Substitutions in a minibinder against FadM

An arginine on a surface loop is the most distinctive residue of this site on FadM, an acyl-CoA thioesterase from Pseudomonadota. The starting design, a 67-residue minibinder, surrounds it with two acidic side chains, a serine and a phenylalanine, all carried on beta strands. Every structure and binding effect described here is a computed estimate that has not been checked by experiment.

Target sequence: MQLKNVDYDAPFVHQRTIRFGETDAASIVYTVRFFDYALDAIDAWYAEVLTVSLYSLNTEHGLSCPFVHAGIDFQSALRPGEQLNVTVLVQALGRSSLTFRILGAQADGTPSFSGTFTVVFVDGAAMRSIPIPEPLAERIREYQARCPAGDAPGSVRGALAGSVAP

Starting binder sequence: MIIYTEDEEILLHLLPDMRDAETGEPINVLEVDVKRREGDRWRLRASYDIVLDLEGRVLRVERFPVQ

Here is the predicted structure of the unmutated complex.
């Protein structure tokens, strides 16, 4: 597996405009739609930072990346026409697991949601977790190092203060 | 789950829908990664898969070598 050599943004931000069709009768976004925003941002992050798609990982390398956790805390409503910026951070990297921290905010910085999403790299034929392939793991570590910290307490790069993440 | 101590980052994840490589039976795996602070990075020191049957009984513990 070889990744393309690209100059990616760190942190990666996926931008979108909220459409009327995503809202309920009160003109605010349905709760479940926030998961779509997070998953779309993660998908775009794979393409832009790792230069792979979940489809190509499966079809070309026999890997799948199922979620074993997906959670969102809602912070403010979103209305049609508002600009949503979804920031993708790497909170932790295990032998087989990758935990994202996802931050959604309006263009003016108003927090909309935050989330924690964990995937596990699985050999599709064996149905077992495997070590993240080193080219991917190396790129993920490079990305993490360039971003605001999701590391341990006391890091000069900032940290998620003393938190226990799902 | 991610647990921080002063010098450790411990990752604890339940991995459902796995298969036992020897029997083909459905299993769940509790994966535990123990990472230690080395400078401004976390380095993996130990990794374990606790293999569970669907009734929650421990079938075995698999330990993975670290580089």
């Amino acid at each position: 597996m070889q990744l393309k050599n690209v100059d990616y943004d760190a942190p990666f931000v996926h931008q979108r405009t909220i459409r009327f069709g995503e809202t309920d009768a009160a003109s605010i976004v349905y709760t479940v739609r926030f998961f779509d925003y997070a998953l779309d941002a993660i998908d775009a992050w794979y393409a832009e930072v790792l230069t792979v798609s979940l489809y190509s990982l499966n079809t070309e390398h026999g890997l799948s990346c199922p979620f074993v956790h997906a959670g969102i805390d809602f912070q403010s409503a979103l209305r049609p026409g508002e600009q949503l910026n979804v920031t993708v951070l790497v909170q932790a990297l295990g032998r087989s697991s990758l935990t994202f921290r996802i931050l959604g905010a309006q263009a003016d910085g108003t927090p909309s949601f935050s989330g924690t999403f964990t995937v596990v790299f699985v050999d599709g034929a064996a149905m077992r977790s495997i070590p993240i392939p080193e080219p991917l793991a190396e790129r993920i570590r490079e990305y993490q190092a360039r971003c605001p910290a999701g590391d341990a307490p006391g890091s000069v790069r900032g940290a998620l203060a003393g938190s226990v993440a799902p | 789950m991610i647990i921080y101590t002063e010098d450790e980052e411990i990752l604890l994840h339940l991995l459902p829908d796995m298969r036992d490589a020897e029997t083909g039976e459905p299993i769940n795996v509790l994966e535990v990664d123990v990472k230690r602070r080395e400078g401004d990075r976390w380095r993996l020191r130990a990794s374990y898969d606790i293999v569970l049957d669907l009734e929650g009984r421990v079938l075995r513990v698999e330990r993975f070598p670290v580089q």

Each variant makes one substitution in the binder and is compared with the reference, meaning the best design so far.

1. Glutamate 62 to aspartate shortens a strand 6 side chain that forms a salt bridge with target Arg128. The predicted effect is negative. Asp62 has no stable contact, although binder His13 gains contacts with target Val68 and Ser97. The charge is the same, so the likely problem is reach.

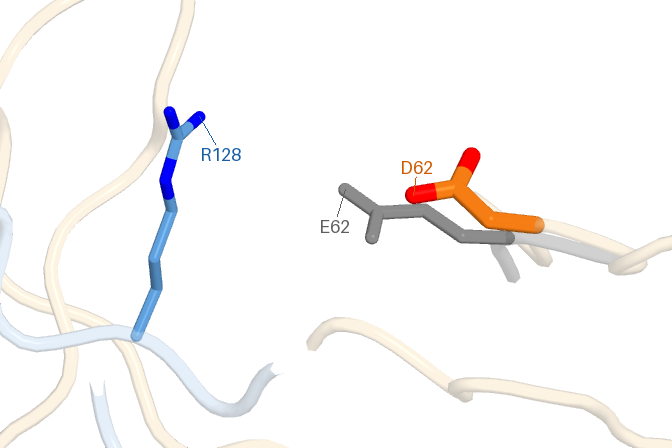
Glutamate 62 to aspartate beside target Arg128, with the old side chain gray, the new one orange and the target blue. Throughout, dashed lines are the polar contacts of just the one model drawn; the discussion ignores those that don't recur across predictions.

2. Leucine 15 to tryptophan enlarges a strand 2 residue that rests on target Val68 and Val120. Predicted affinity falls sharply. The binder no longer has a reliable placement, perhaps because the space over the two valines is too small for an indole ring.

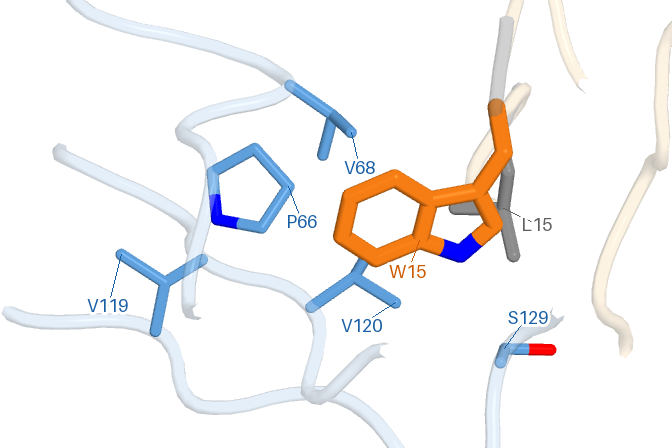
Leucine 15 to tryptophan, overlaid on the reference pose, with target Pro66, Val68, Val119, Val120 and Ser129.

3. Tryptophan 42 to valine, on strand 5, replaces a ring lying against target Ala152. The substitution is predicted to be very harmful. The model settles on no clear binding mode; a short, beta-branched side chain may fit this part of the binder poorly.

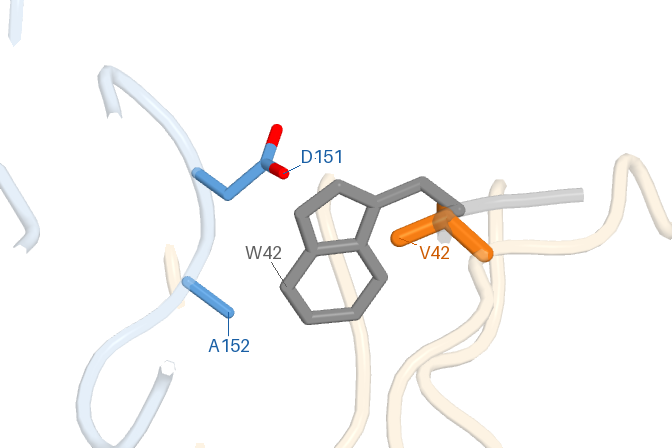
Tryptophan 42 to valine, overlaid on the reference pose, with target Asp151 and Ala152.

4. Lysine 35 to arginine alters a strand 4 residue that hydrogen bonds to the backbone of target Leu93. It is predicted to weaken binding. Arg35 leans on target Ala92 instead, while binder Ile2 loses target Thr99 and binder His13 gains a hydrogen bond to target Ser97. The broad guanidinium group apparently cannot take the place of lysine's compact amine.

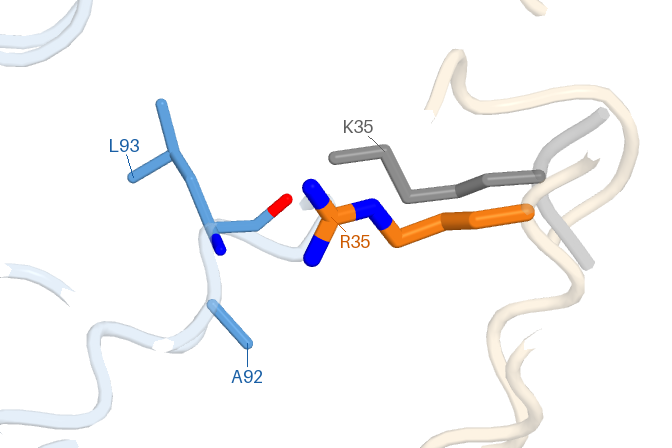
Lysine 35 to arginine, with target Ala92 and Leu93.

5. Isoleucine 2 to serine changes a strand 1 residue nestled against target Gln91, Ala92 and Thr99. The predicted effect is strongly negative. The binder's position becomes uncertain, plausibly because a small hydroxyl side chain cannot cover the surface that isoleucine buries.

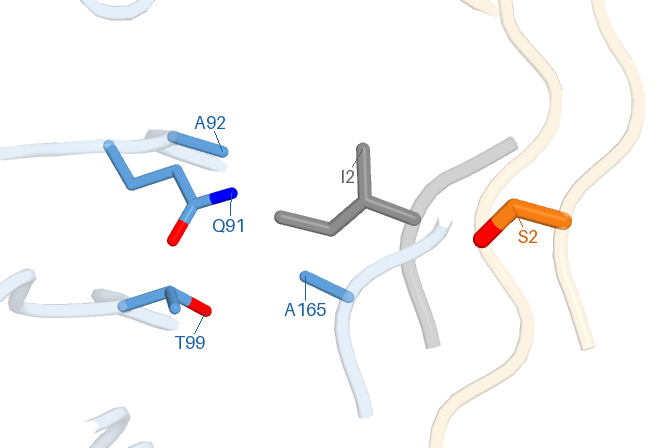
Isoleucine 2 to serine, overlaid on the reference pose, with target Gln91, Ala92, Thr99 and Ala165.

6. Tryptophan 42 to methionine exchanges the ring on target Ala152 for a flexible chain. This is predicted to be harmless but no better, so the reference stays. Met42 makes no lasting target contact. The Ala152 contact therefore seems dispensable, and valine's penalty more likely reflects its size or branching.

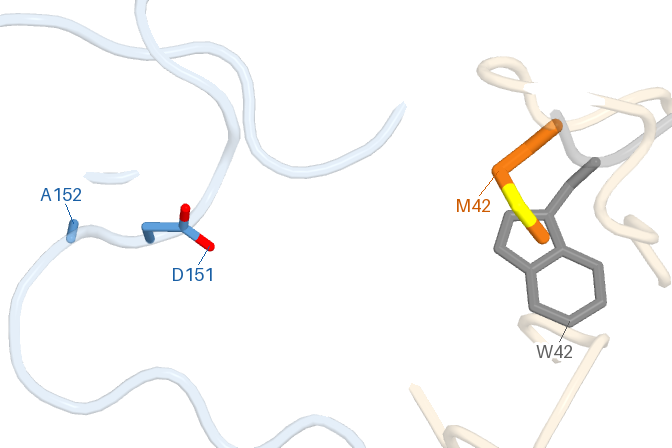
Tryptophan 42 to methionine, with target Asp151 and Ala152.

7. Serine 47 to alanine removes the hydroxyl from a strand 5 residue that touches and hydrogen bonds to target Arg95. Predicted affinity falls. Ala47 still touches the arginine, but binder Glu31 and Asp49 lose their salt bridges to it, and Glu31 also loses a hydrogen bond to target Ser96. New contacts from binder His13 and Met18 do not compensate. The hydroxyl probably holds Arg95 where both acids can reach it.

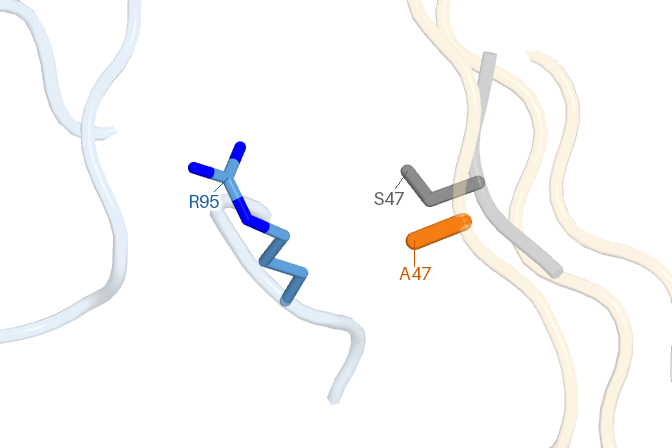
Serine 47 to alanine, with target Arg95.

8. Methionine 18 to glutamine puts an amide on strand 3, where the thioether lies along target Arg128. The substitution is predicted to weaken binding greatly. Gln18 keeps that contact and binder His13 gains a hydrogen bond to target Ser97, so the contacts do not explain the drop. The cost of partly burying a polar group is one possibility.

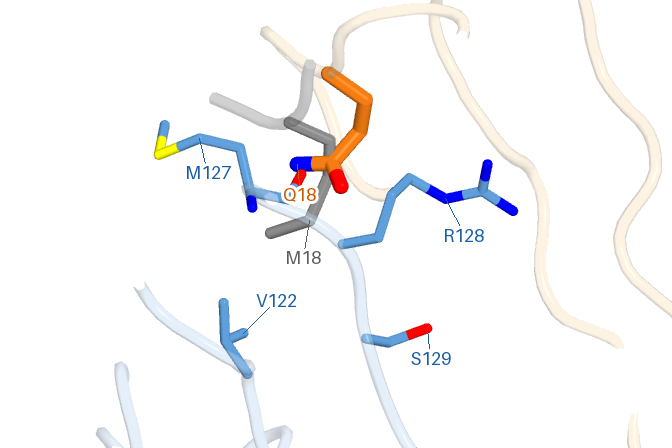
Methionine 18 to glutamine, with target Val122, Met127, Arg128 and Ser129.

9. Tyrosine 4 to tryptophan enlarges a strand 1 aromatic that sits on target Ala152 and Pro153. Predicted affinity rises, and this variant becomes the reference. Trp4 contacts target Ala159, Ser163, Val164 and Ala165, and its backbone hydrogen bonds to those of Gly162 and Ser163. Binder Arg37 and Trp42 also gain hydrogen bonds to the target backbone, at Val156 and Gly154 respectively. The wider ring seems to let the target's C-terminal tail settle alongside strand 1.

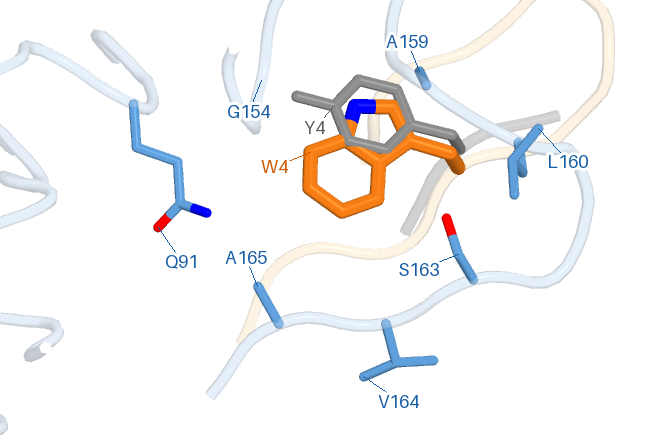
Tyrosine 4 to tryptophan, with target Gln91, Gly154, Ala159, Leu160, Ser163, Val164 and Ala165.

10. Glycine 39 to leucine adds a side chain at a loop position that only grazes target Val156. It is predicted to be helpful and is carried forward with Trp4. Leu39 remains at the fringe of Val156, while binder Trp4 gains a contact with target Gln91. The local contacts offer no explanation, so the benefit may be indirect, through the shape of the loop.

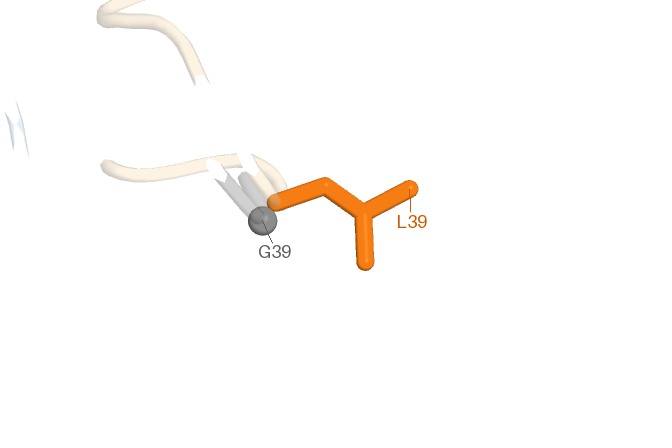
Glycine 39 to leucine, with no target residue near enough to draw.

11. Leucine 15 to aspartate introduces a charge at the contact with target Val68 and Val120. The predicted effect is severely negative. No dependable complex emerges, probably because a carboxylate gives up water here and finds no polar partner. Together with the tryptophan variant, this suggests that both size and hydrophobicity matter.

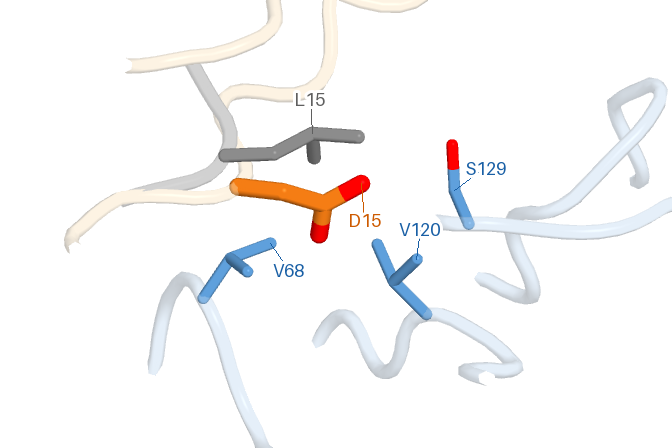
Leucine 15 to aspartate, overlaid on the reference pose, with target Val68, Val120 and Ser129.

12. Leucine 11 to methionine changes a strand 2 residue in light contact with target Ala92, Leu93, Gly94 and Ser97. Predicted affinity falls steeply. The docking becomes unreliable, which such faint contacts hardly explain. Leucine's branched shape may support the binder's own packing.

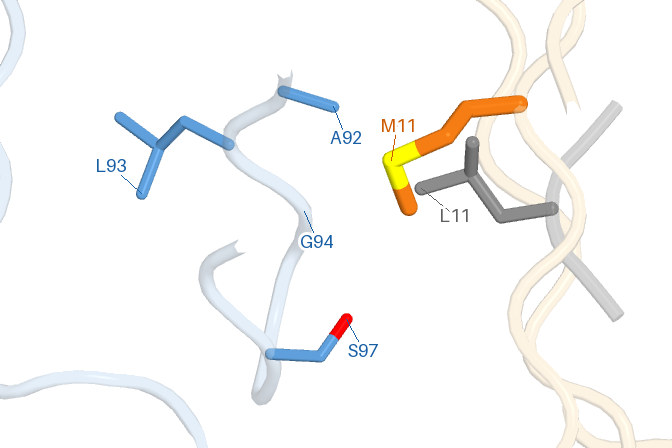
Leucine 11 to methionine, with target Ala92, Leu93, Gly94 and Ser97.

13. Arginine 19 to phenylalanine replaces a strand 3 residue that lies against target Met127 and shares a backbone hydrogen bond with it. This is predicted to be highly harmful. The bound arrangement is left unresolved. Phenylalanine could in principle make the same backbone bond, but its rigid ring may disturb the alignment of the chains.

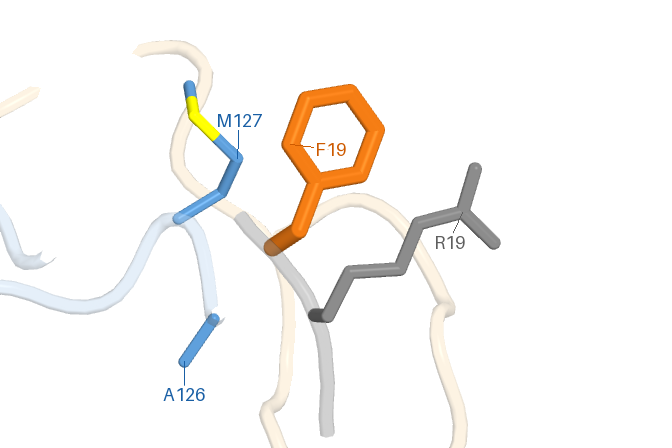
Arginine 19 to phenylalanine, with target Ala126 and Met127.

14. Histidine 13 to glutamine swaps out a strand 2 ring that rests on target Thr118. The variant is predicted to bind much more weakly. Gln13 still meets Thr118, but the binder shifts: its Glu31 gains contacts with target Gly94 and Arg95, its Met1 leaves target Val164, and its Ile2 leaves target Gln91 and Thr99. The flat imidazole may help set how the sheet sits on the target.

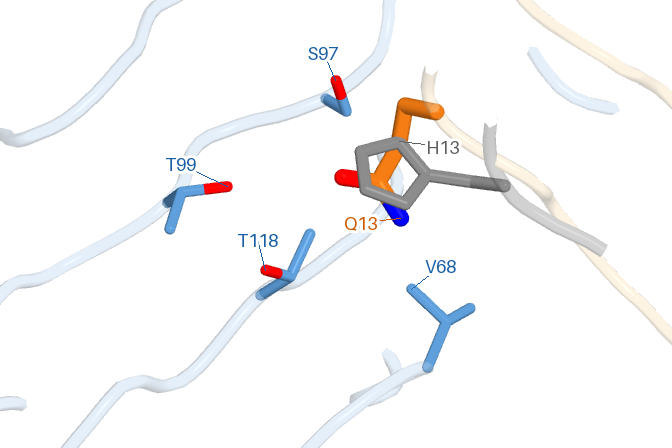
Histidine 13 to glutamine, with target Val68, Ser97, Thr99 and Thr118.

15. Lysine 35 to arginine recurs, now alongside Trp4 and Leu39, with the lysine still bonded to the backbone of target Leu93. The predicted effect is strongly negative. The model cannot place this variant with confidence. Both backgrounds thus favor lysine, probably for its fit to that backbone site.

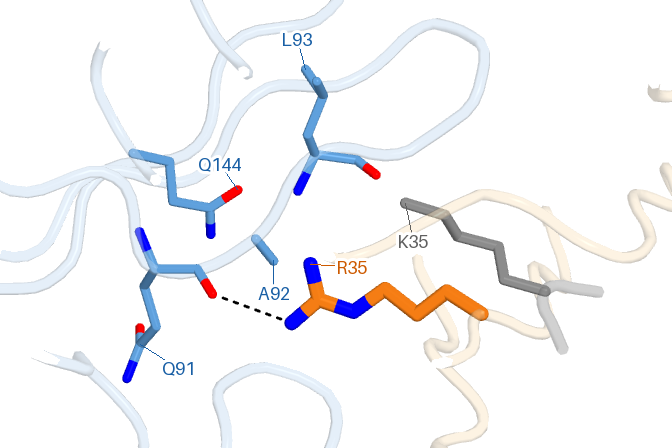
Lysine 35 to arginine, with target Gln91, Ala92, Leu93 and Gln144.

16. Tryptophan 4 to arginine replaces the ring that contacts target Gln91 and the C-terminal tail. Predicted affinity falls a long way. Arg4 makes only a hydrogen bond to the Gln91 backbone, and binder Met1 and Ile2 lose target Val164 and Ala165. A long, charged chain appears unable to offer the tail the same broad surface.

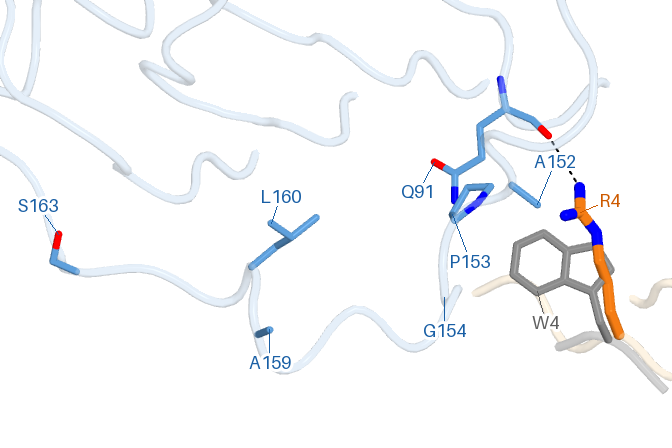
Tryptophan 4 to arginine, with target Gln91, Ala152, Pro153, Gly154, Ala159, Leu160 and Ser163.

17. Arginine 41 to glutamate reverses a strand 5 charge that sits near target Arg141. The substitution is predicted to be very harmful. Glu41 forms no steady salt bridge or other target contact. Binder Trp4 loses target Ala159 and Gly162, and binder Leu15 loses target Val68. Arg41 may help organize the binder in a way that outweighs any repulsion.

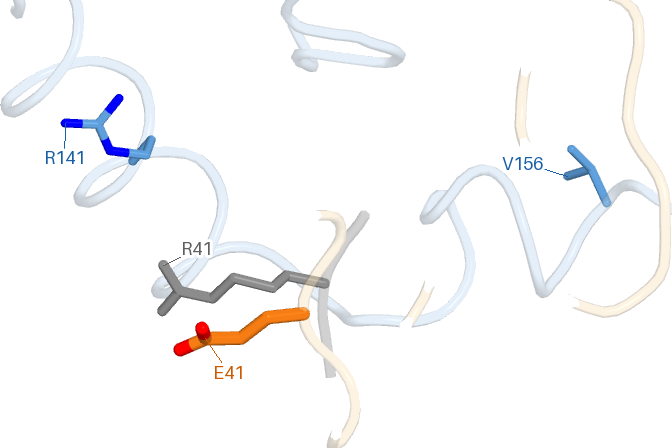
Arginine 41 to glutamate, with target Arg141 and Val156.

18. Tryptophan 4 to asparagine puts a small amide in place of the ring against target Gln91 and the tail. It is predicted to weaken binding severely. Asn4 merely brushes target Val156, binder Ile2 loses target Ala165, and binder Arg37 loses its hydrogen bond to Val156. As with arginine, the tail's arrangement seems to depend on a large aromatic side chain.

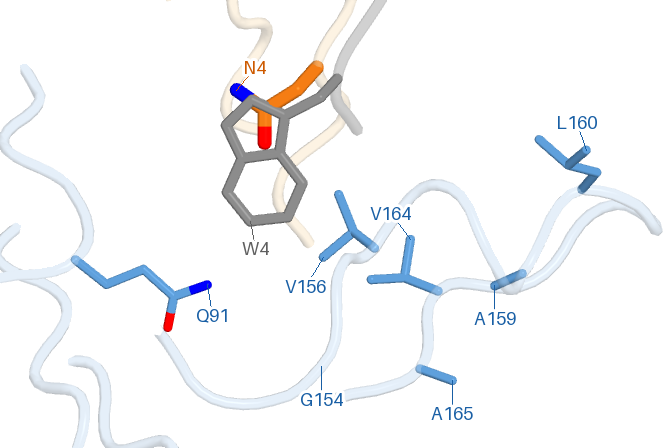
Tryptophan 4 to asparagine, with target Gln91, Gly154, Val156, Ala159, Leu160, Val164 and Ala165.

The best design overall is variant 10, which combines tyrosine 4 to tryptophan with glycine 39 to leucine. It is predicted to bind better than the starting design, and its interface is modeled with confidence.

Final binder sequence: MIIWTEDEEILLHLLPDMRDAETGEPINVLEVDVKRRELDRWRLRASYDIVLDLEGRVLRVERFPVQ

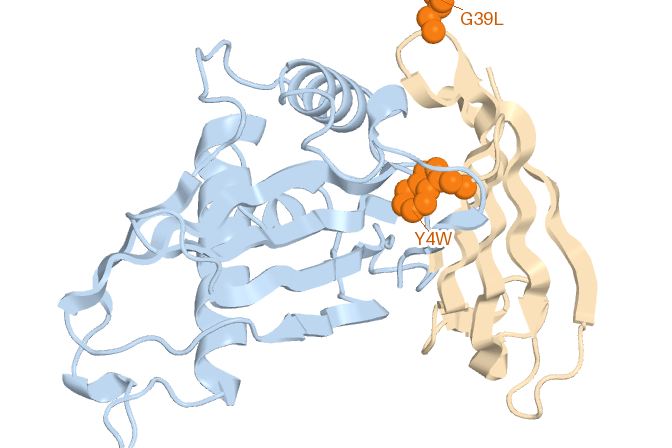
The whole final complex, with the target pale blue, the binder pale orange and the side chains that differ from the start as orange spheres.

Around target Arg95, the predictions favor acids at binder positions 31 and 49 and a serine hydroxyl at 47, with Phe64 alongside; of these, only the serine is tested by substitution. At target Arg128 they favor methionine at binder position 18 and the full reach of glutamate at 62. Binder Lys35 suits the backbone of target Leu93, and binder Arg19 suits target Met127.

For packing, the predictions favor Ile2 and Trp4 on the binder's first strand to engage target Gln91 and the tail, His13 over target Thr118, and a medium-sized hydrophobic Leu15 over target Val68 and Val120. They also prefer binder Leu11, Leu39 and Arg41, for reasons that direct contacts leave unclear. Position 42 accepts methionine but not valine in the starting background. The models argue against polar replacements for the hydrophobic contacts, extra bulk at position 15, reversing a charge merely because a like charge is near, and assuming that side chains of the same charge are interchangeable.